User: The target is a MoaD/ThiS family protein from a Planctomycetaceae bacterium.
Target sequence: MQLKIRYETLLKRAAGVARQSIDVAETQDVRDIVGELASQANNKVRSMLVDAAGNMQPSLLIFVNDCQVNASDSCPLSDGDEITLMSPISGG
Starting nanobody, numbered sequentially along the chain shown: EVQLVESGGGLVQAGGSLRLSCAASGSLSSDDILGWYRQAPGKQRVVVASILGDEGAFYSNSVKGRFTISRDNAKNTVYLQMNSLKPEDTAVYYCWLFLASGTEYWGQGTQVTVSS

This is the structural model for those sequences.
């Protein structure tokens, strides 16, 4: 399935782009998607998404089509869904 | 402990305007995100707009171009200017605060009703 990724606020600045697309397996959830994005990202973006242990940062806000999702929730995704990511703090 | 108090909701005709206010009690940081969610009857609560300091406003696609979020840091207050209101904007609007720690606070909600 193809997903649309939208970076907002400080994440948009760190990523250098506002949007990208990602192709993933239909069984992957939001947590899997964030992990995949972190693996591809520059160090600044990665540290805004995950900690050193690979767990999602508590400061990371995630929306799927305007609905906020929690890191601990399993959120099924569909082709064409838009995932918005924002963080109030810079990566370090 | 932070408390959020909304005001400015009410009944308005389609095409009209309202301005919502949310005053935060307690200490806020420029790293905190303030925003608005709404929940229509029988639907899940969805994000409407958010603002981080003076730098970044985010709008859901359904309100972009019609709504404007702003923040007065001296008053610890966030505003939502709602223009060109439509019946589908009818909802309870909640003020929302997201701390850099990941902690959230919610207001009690204010009803906005847009008549056709």
């Amino acid at each position: 399935m193809q997903l649309k990724i939208r970076y907002e606020t400080l994440l948009k600045r760190a990523a250098g782009v506002a949007r990208q697309s990602i192709d993933v397996a239909e069984t992957q959830d939001v947590r899997d998607i964030v992990g995949e994005l972190a693996s591809q990202a520059n160090n600044k973006v990665r540290s805004m998404l995950v900690d050193a242990a690979g767990n999602m940062q508590p400061s990371l806000l995630i929306f799927v089509n305007d609905c906020q999702v929690n890191a601990s929730d399993s959120c099924p995704l569909s082709d064409g869904d838009e995932i918005t990511l924002m963080s109030p703090i810079s990566g370090g | 402990e932070v408390q959020l108090v909304e005001s400015g909701g009410g009944l308005v005709q389609a095409g009209g305007s309202l301005r919502l206010s949310c005053a935060a009690s307690g200490s806020l940081s420029s790293d905190d995100i303030l925003g608005w969610y709404r929940q229509a009857p029988g639907k899940q609560r969805v994000v409407v707009a958010s603002i981080l300091g003076d730098e970044g406003a985010f709008y859901s696609n359904s309100v972009k171009g019609r709504f404007t979020i702003s923040r007065d840091n001296a008053k610890n207050t966030v505003y939502l200017q709602m223009n060109s209101l439509k019946p589908e904007d009818t909802a309870v609007y909640y003020c929302w605060l997201f701390l850099a720690s990941g902690t959230e606070y919610w207001g009690q909600g204010t009803q906005v009703t847009v008549s056709s």
Every structure and binding effect discussed here is computed; however plausible, none has been measured.
Trial 1 is phenylalanine 58 to leucine, in the binder's CDR2. True or false: relative to the parent, it would favor binding to the target.

Reply: False; it is predicted to disfavor binding, by a large margin. In the parent, the binder's Phe58 packs against Arg6, Glu8, Thr84 and Met86 of the target. The model finds no trustworthy pose for the leucine variant, so there are no new contacts to compare. Leucine is also oily, but it is smaller and has no aromatic ring, so I infer that greasiness alone is not enough here. The parent is unchanged.

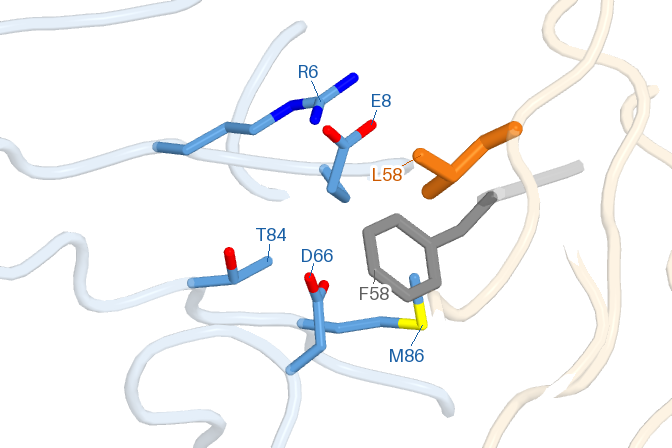
Phenylalanine 58 to leucine, with the old side chain in gray, the new one in orange and target residues Arg6, Glu8, Asp66, Thr84 and Met86 in blue. Dashes in these pictures mark polar contacts in a single prediction; the discussion ignores those that don't recur across predictions.

User: Trial 2 has two mutations: phenylalanine 58 to glutamine, and alanine 100 to histidine in CDR3. Stronger binder, weaker binder, or no change?

Reply: Weaker binder, and much weaker by prediction. Phe58 has the contacts just described, while the binder's Ala100 only grazes Ser59, Pro88 and Ile89 of the target. Again the variant gets no reliable pose. Glutamine swaps an oily ring for a polar chain, which probably suits Met86 poorly, but the histidine came along too, so the blame can't be divided. The parent stays.

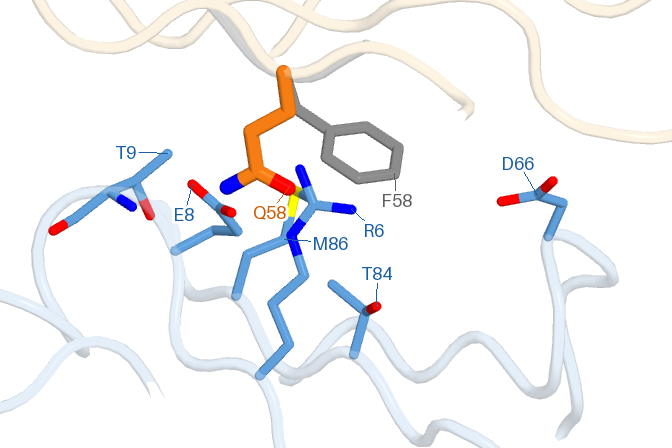
Phenylalanine 58 to glutamine, laid onto the earlier design's pose, with target residues Arg6, Glu8, Thr9, Asp66, Thr84 and Met86.

User: Trial 3 pairs serine 50 to tyrosine, in CDR2, with phenylalanine 98 to threonine, in CDR3. Does the binder attach better than before?

Reply: No, it is predicted to attach far less well. In the parent, Ser50 makes only marginal contact with the target's Met86, whereas Phe98 packs on Ser59, Leu61 and Pro88. Threonine is much smaller than phenylalanine and would likely fill less of that oily surface. Tyrosine adds bulk at position 50, and either change could be responsible. With no dependable pose, the contacts can't decide. The parent carries on as it was.

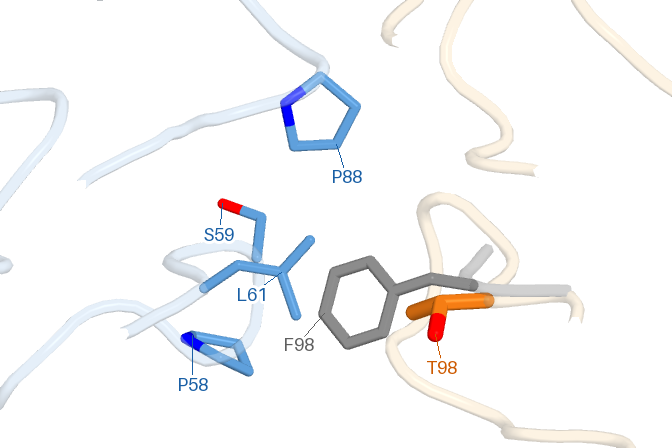
Phenylalanine 98 to threonine, laid onto the earlier design's pose, with target residues Pro58, Ser59, Leu61 and Pro88.

User: Trial 4 is leucine 52 to phenylalanine, in CDR2, on its own. Worth it?

Reply: Not for binding; no real change is expected. The binder's Leu52 packs on Thr9, Leu10 and Pro88 of the target, and Phe52 packs on the same three. One oily side chain replaces another, which plausibly explains the flat result. The parent keeps leucine.

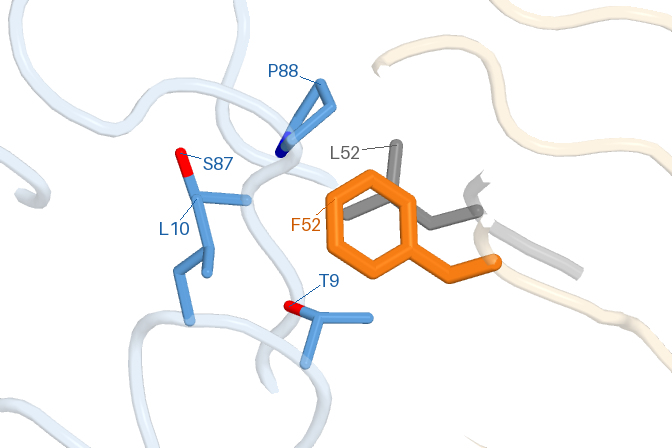
Leucine 52 to phenylalanine, with target residues Thr9, Leu10, Ser87 and Pro88.

User: Trial 5 changes CDR3 twice: alanine 100 to tyrosine and glutamate 104 to serine. Keep, cut, or indifferent?

Reply: Cut; binding is predicted to worsen. The parent's Glu104 hydrogen-bonds to the target's Gln68, and Ala100 has just a light touch on Ser59, Pro88 and Ile89. The variant's pose is too uncertain to read. Serine is shorter than glutamate and may not reach Gln68, but the larger tyrosine at 100 is an equally open suspect. The parent is retained.

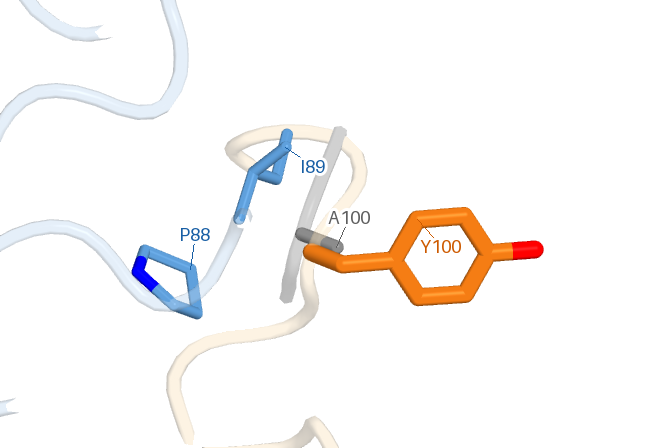
Alanine 100 to tyrosine, with target residues Pro88 and Ile89.

User: Trial 6 combines phenylalanine 58 to tyrosine with two CDR3 mutations, phenylalanine 98 to leucine and serine 101 to threonine. True or false: this would favor binding.

Reply: False; a large loss is predicted. Two well-packed phenylalanines change at once, Phe58 against Arg6, Glu8, Thr84 and Met86, and Phe98 against Ser59, Leu61 and Pro88. Ser101 merely brushes the target's Pro58. Tyrosine keeps a ring at 58 but adds a polar hydroxyl, and leucine removes the ring at 98. Without a usable pose, neither can be singled out. The parent stands.

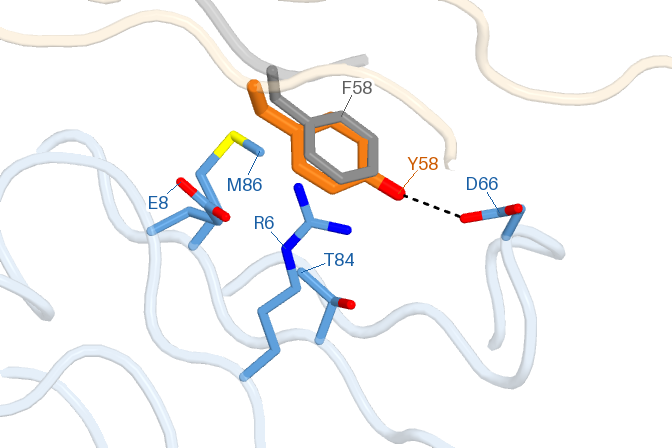
Phenylalanine 58 to tyrosine, with target residues Arg6, Glu8, Asp66, Thr84 and Met86.

User: Trial 7 is phenylalanine 58 to aspartate with glycine 102 to phenylalanine, the latter in CDR3. Which bin: stronger, weaker, or no change?

Reply: Weaker binder, again by a large predicted margin. Aspartate is small and negatively charged, and the target's Glu8 and Met86 lie where Phe58 packs, so like charge and lost oily contact are both plausible costs. Gly102 has only slight contact with the target's Pro58, but a phenylalanine there is a big change as well. The variant's pose can't be trusted, so the split remains unknown. The parent is kept.

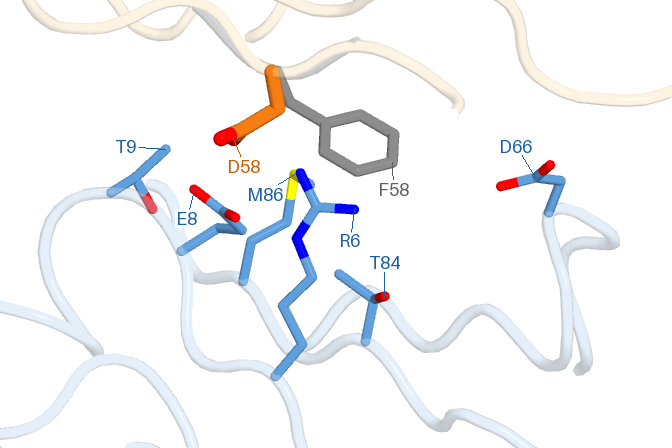
Phenylalanine 58 to aspartate, laid onto the earlier design's pose, with target residues Arg6, Glu8, Thr9, Asp66, Thr84 and Met86.

User: Trial 8 makes three mutations: aspartate 31 to phenylalanine in CDR1, leucine 52 to tyrosine in CDR2, and serine 101 to tryptophan in CDR3. Does the binder attach better than before?

Reply: No, about as before, according to the prediction. Tyr52 keeps the packing on the target's Thr9, Leu10 and Pro88 and adds a hydrogen bond to the backbone of Pro88. Phe31 still only skims Pro88, and Trp101 only skims Pro58, despite their size. The added bond brings no visible net gain, though three mutations together could hide opposing effects. The parent does not change.

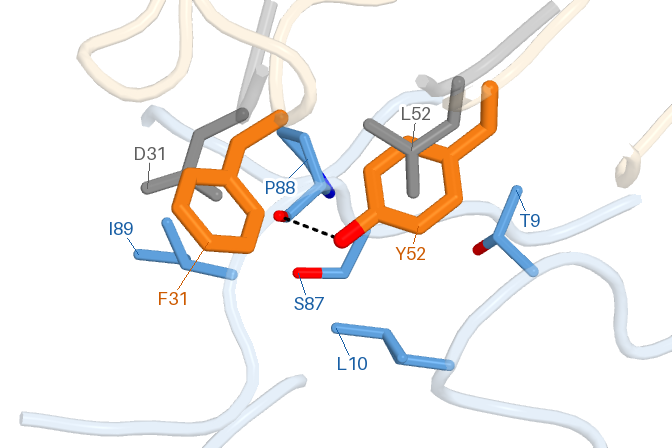
Leucine 52 to tyrosine and aspartate 31 to phenylalanine, with target residues Thr9, Leu10, Ser87, Pro88 and Ile89.

User: Trial 9 is serine 50 to lysine alone. Worth it?

Reply: Probably not; binding is predicted to fall sharply. Ser50 has only a faint contact with the target's Met86, yet replacing it leaves the model without a firm pose. Lysine is long and charged, a poor match for an oily methionine, so I infer that this position favors something small. The parent keeps serine.

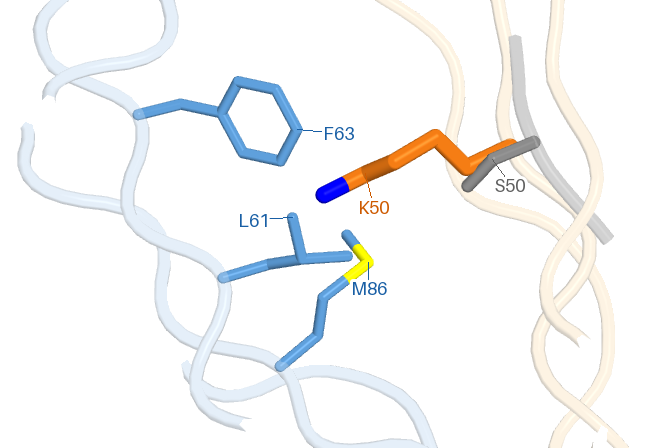
Serine 50 to lysine, laid onto the earlier design's pose, with target residues Leu61, Phe63 and Met86.

User: Trial 10 is aspartate 32 to serine, in CDR1. Keep, cut, or indifferent?

Reply: Keep; binding is predicted to improve. Neither Asp32 nor Ser32 has a steady contact with the target. What changes is nearby: the binder's Asp31 and Ala100 now pack on the target's Ile89. Those contacts may contribute, but they don't show how losing a negative charge at 32 would produce them. Ser32 is carried forward in the new parent.

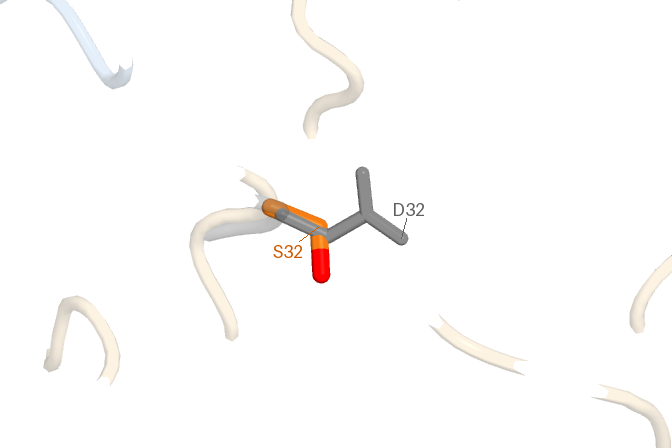
Aspartate 32 to serine, with no target residue close enough to be drawn.

User: Trial 11 adds three mutations to that parent: glutamate 55 to tryptophan in CDR2, and tryptophan 96 to isoleucine and phenylalanine 98 to tyrosine in CDR3. True or false: this favors binding.

Reply: False; binding is predicted to drop a long way. Glu55 packs on the target's Leu10 and forms a salt bridge with Arg13; Trp55 packs on both but can't supply the opposite charge. Trp96 packs on Leu61, and Ile96 has no steady contact. Tyr98 keeps Leu61 and gains a hydrogen bond to Gln68, but loses Ser59 and Pro88. The binder's Tyr37 also gains packing on Phe63. The losses appear to outweigh the gains, with no way to rank them. The Ser32 parent remains.

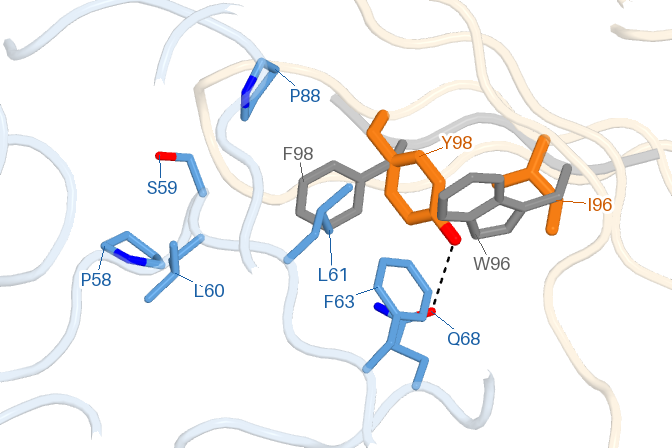
Phenylalanine 98 to tyrosine and tryptophan 96 to isoleucine, with target residues Pro58, Ser59, Leu60, Leu61, Phe63, Gln68 and Pro88.

User: Trial 12 is tyrosine 59 to serine, in CDR2, plus serine 101 to leucine. Which bin?

Reply: Weaker binder, by prediction. Position 59 hydrogen-bonds to the target's Arg6 through its backbone, and that bond survives the swap. Leu101 touches Pro58 as lightly as Ser101 did. Elsewhere, Ala100 loses its packing on Ile89, a possible cost, while Lys64 is no longer close to the like-charged Arg6, which should help if anything. The contacts explain the drop only in part. The parent is untouched.

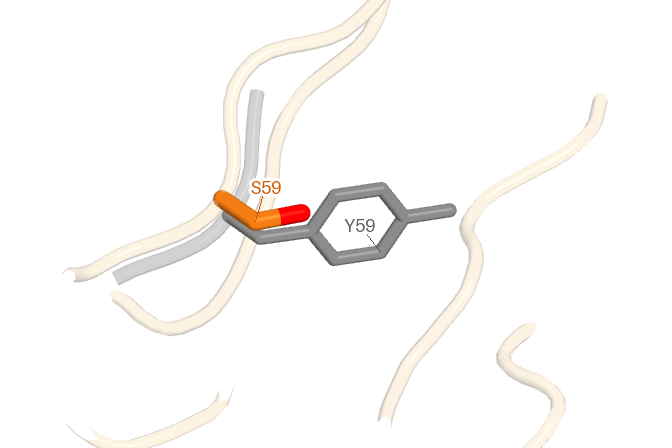
Tyrosine 59 to serine, with no target residue close enough to be drawn.

User: Trial 13 has isoleucine 33 to lysine in CDR1, phenylalanine 58 to tryptophan, and glutamate 104 to tyrosine. Does the binder attach better?

Reply: No, much less well, on the model's reckoning. Three contacting positions change together: Ile33 packs on the target's Pro88, Phe58 on its usual four residues, and Glu104 bonds to Gln68. Lysine puts a charge where an oily side chain sat, and tryptophan is bulkier than phenylalanine. No pose is secure enough to tell which matters most. The parent holds.

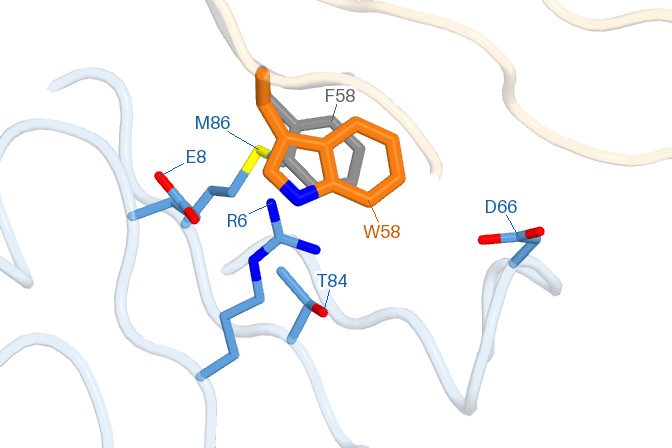
Phenylalanine 58 to tryptophan, laid onto the earlier design's pose, with target residues Arg6, Glu8, Asp66, Thr84 and Met86.

User: Trial 14 is glycine 56 to tyrosine with alanine 57 to proline, both in CDR2. Worth it?

Reply: Probably, yes; a gain in binding is predicted. Neither original residue has a steady target contact. Tyr56 packs on the target's Thr9 and Leu10 and hydrogen-bonds to Arg13, while Pro57 just reaches Glu8. Tyr37 gains packing on Phe63. In exchange, Glu55 loses both Leu10 and its salt bridge with Arg13. Tyrosine's large, partly polar ring plausibly makes up for that, though proline's share is unknown. Both mutations join Ser32 in the new parent.

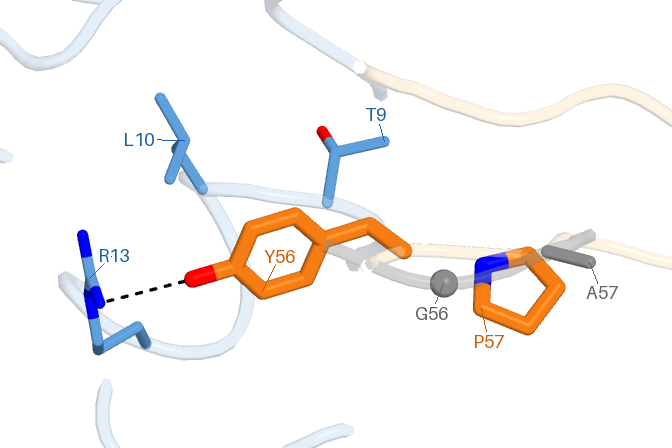
Glycine 56 to tyrosine and alanine 57 to proline, with target residues Thr9, Leu10 and Arg13.

User: Trial 15 is tyrosine 59 to tryptophan with serine 101 to tryptophan. Keep, cut, or indifferent?

Reply: Cut; binding is expected to worsen. The backbone hydrogen bond from position 59 to the target's Arg6 is still there, and Trp101 now packs properly on Pro58. Against that, the binder's Asp31 loses its packing on Ile89. That one loss may not account for the whole decline, and the two tryptophans can't be separated. The parent stays put.

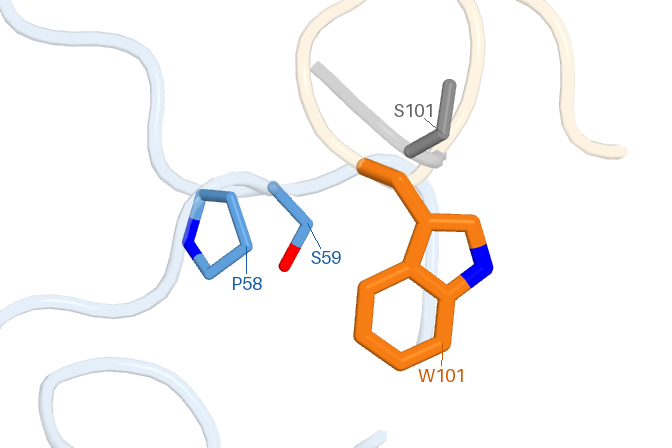
Serine 101 to tryptophan, with target residues Pro58 and Ser59.

User: Trial 16 is leucine 28 to isoleucine in CDR1, with tryptophan 96 to methionine and glutamate 104 to glutamine in CDR3. True or false: this would favor binding.

Reply: True, as predicted. Yet the contacts don't show why. Residue 28 has no steady target contact before or after, Met96 touches Leu61 more lightly than Trp96 did, and the binder's Asn61 loses a hydrogen bond to Arg6. Gln104 keeps the bond to Gln68 without glutamate's charge, which may suit an uncharged partner, but nothing isolates it. All three mutations are carried forward.

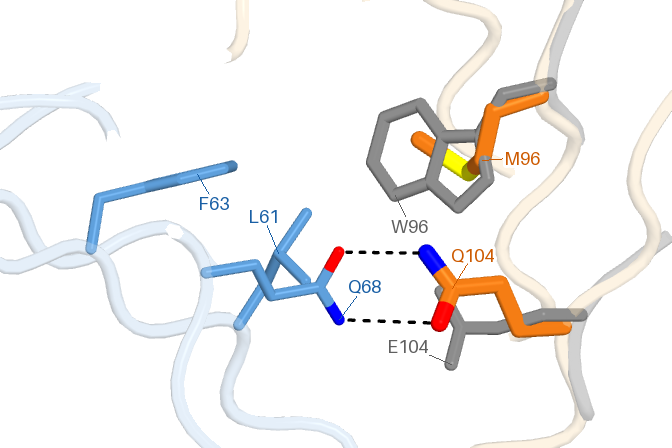
Tryptophan 96 to methionine and glutamate 104 to glutamine, with target residues Leu61, Phe63 and Gln68.

User: Which design is the overall best, and how does it compare with the start?

Reply: The design from trial 16 is, and it is predicted to bind far better than the start. It carries Ile28, Ser32, Tyr56, Pro57, Met96 and Gln104.
Final sequence: EVQLVESGGGLVQAGGSLRLSCAASGSISSDSILGWYRQAPGKQRVVVASILGDEYPFYSNSVKGRFTISRDNAKNTVYLQMNSLKPEDTAVYYCMLFLASGTQYWGQGTQVTVSS

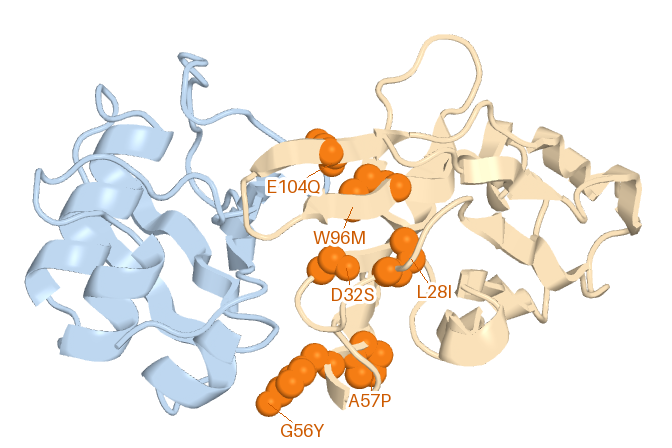
The whole final complex, with the target in pale blue, the binder in pale orange and the side chains that differ from the start as orange spheres.

User: So what does this target want from a binder?

Reply: The predictions favor an oily core with a few polar contacts around it. At 58, keep phenylalanine against the target's Arg6, Glu8, Thr84 and Met86: leucine alone fails badly, and glutamine, tyrosine, aspartate and tryptophan all sit in losing combinations. Phenylalanine also looks best at 98, facing Ser59, Leu61 and Pro88, though its replacements were never tested alone.

Position 52 wants an oily or aromatic side chain against Thr9, Leu10 and Pro88, and is forgiving about which. Ile33 packs on Leu61 and Pro88, where a charge looks unwise, though lysine was tried only in company. Tyrosine at 56 offers both packing and a hydrogen bond to Arg13, and it arrived in a winning pair. At 104, glutamine keeps the link to Gln68; serine and tyrosine appear only in losing sets.

In the framework, Tyr37, Gln44, Val46 and Val47 cover Phe63, Asp66, Cys67 and Gln68. They were never varied, so their tolerance is unknown.

Avoid bulk or charge at 50, where lysine alone is costly. Be wary of changing Tyr59: both attempts lose, each with a change at 101. Finally, don't judge a position by its contacts alone: serine at 32 helps by itself without steadily touching the target.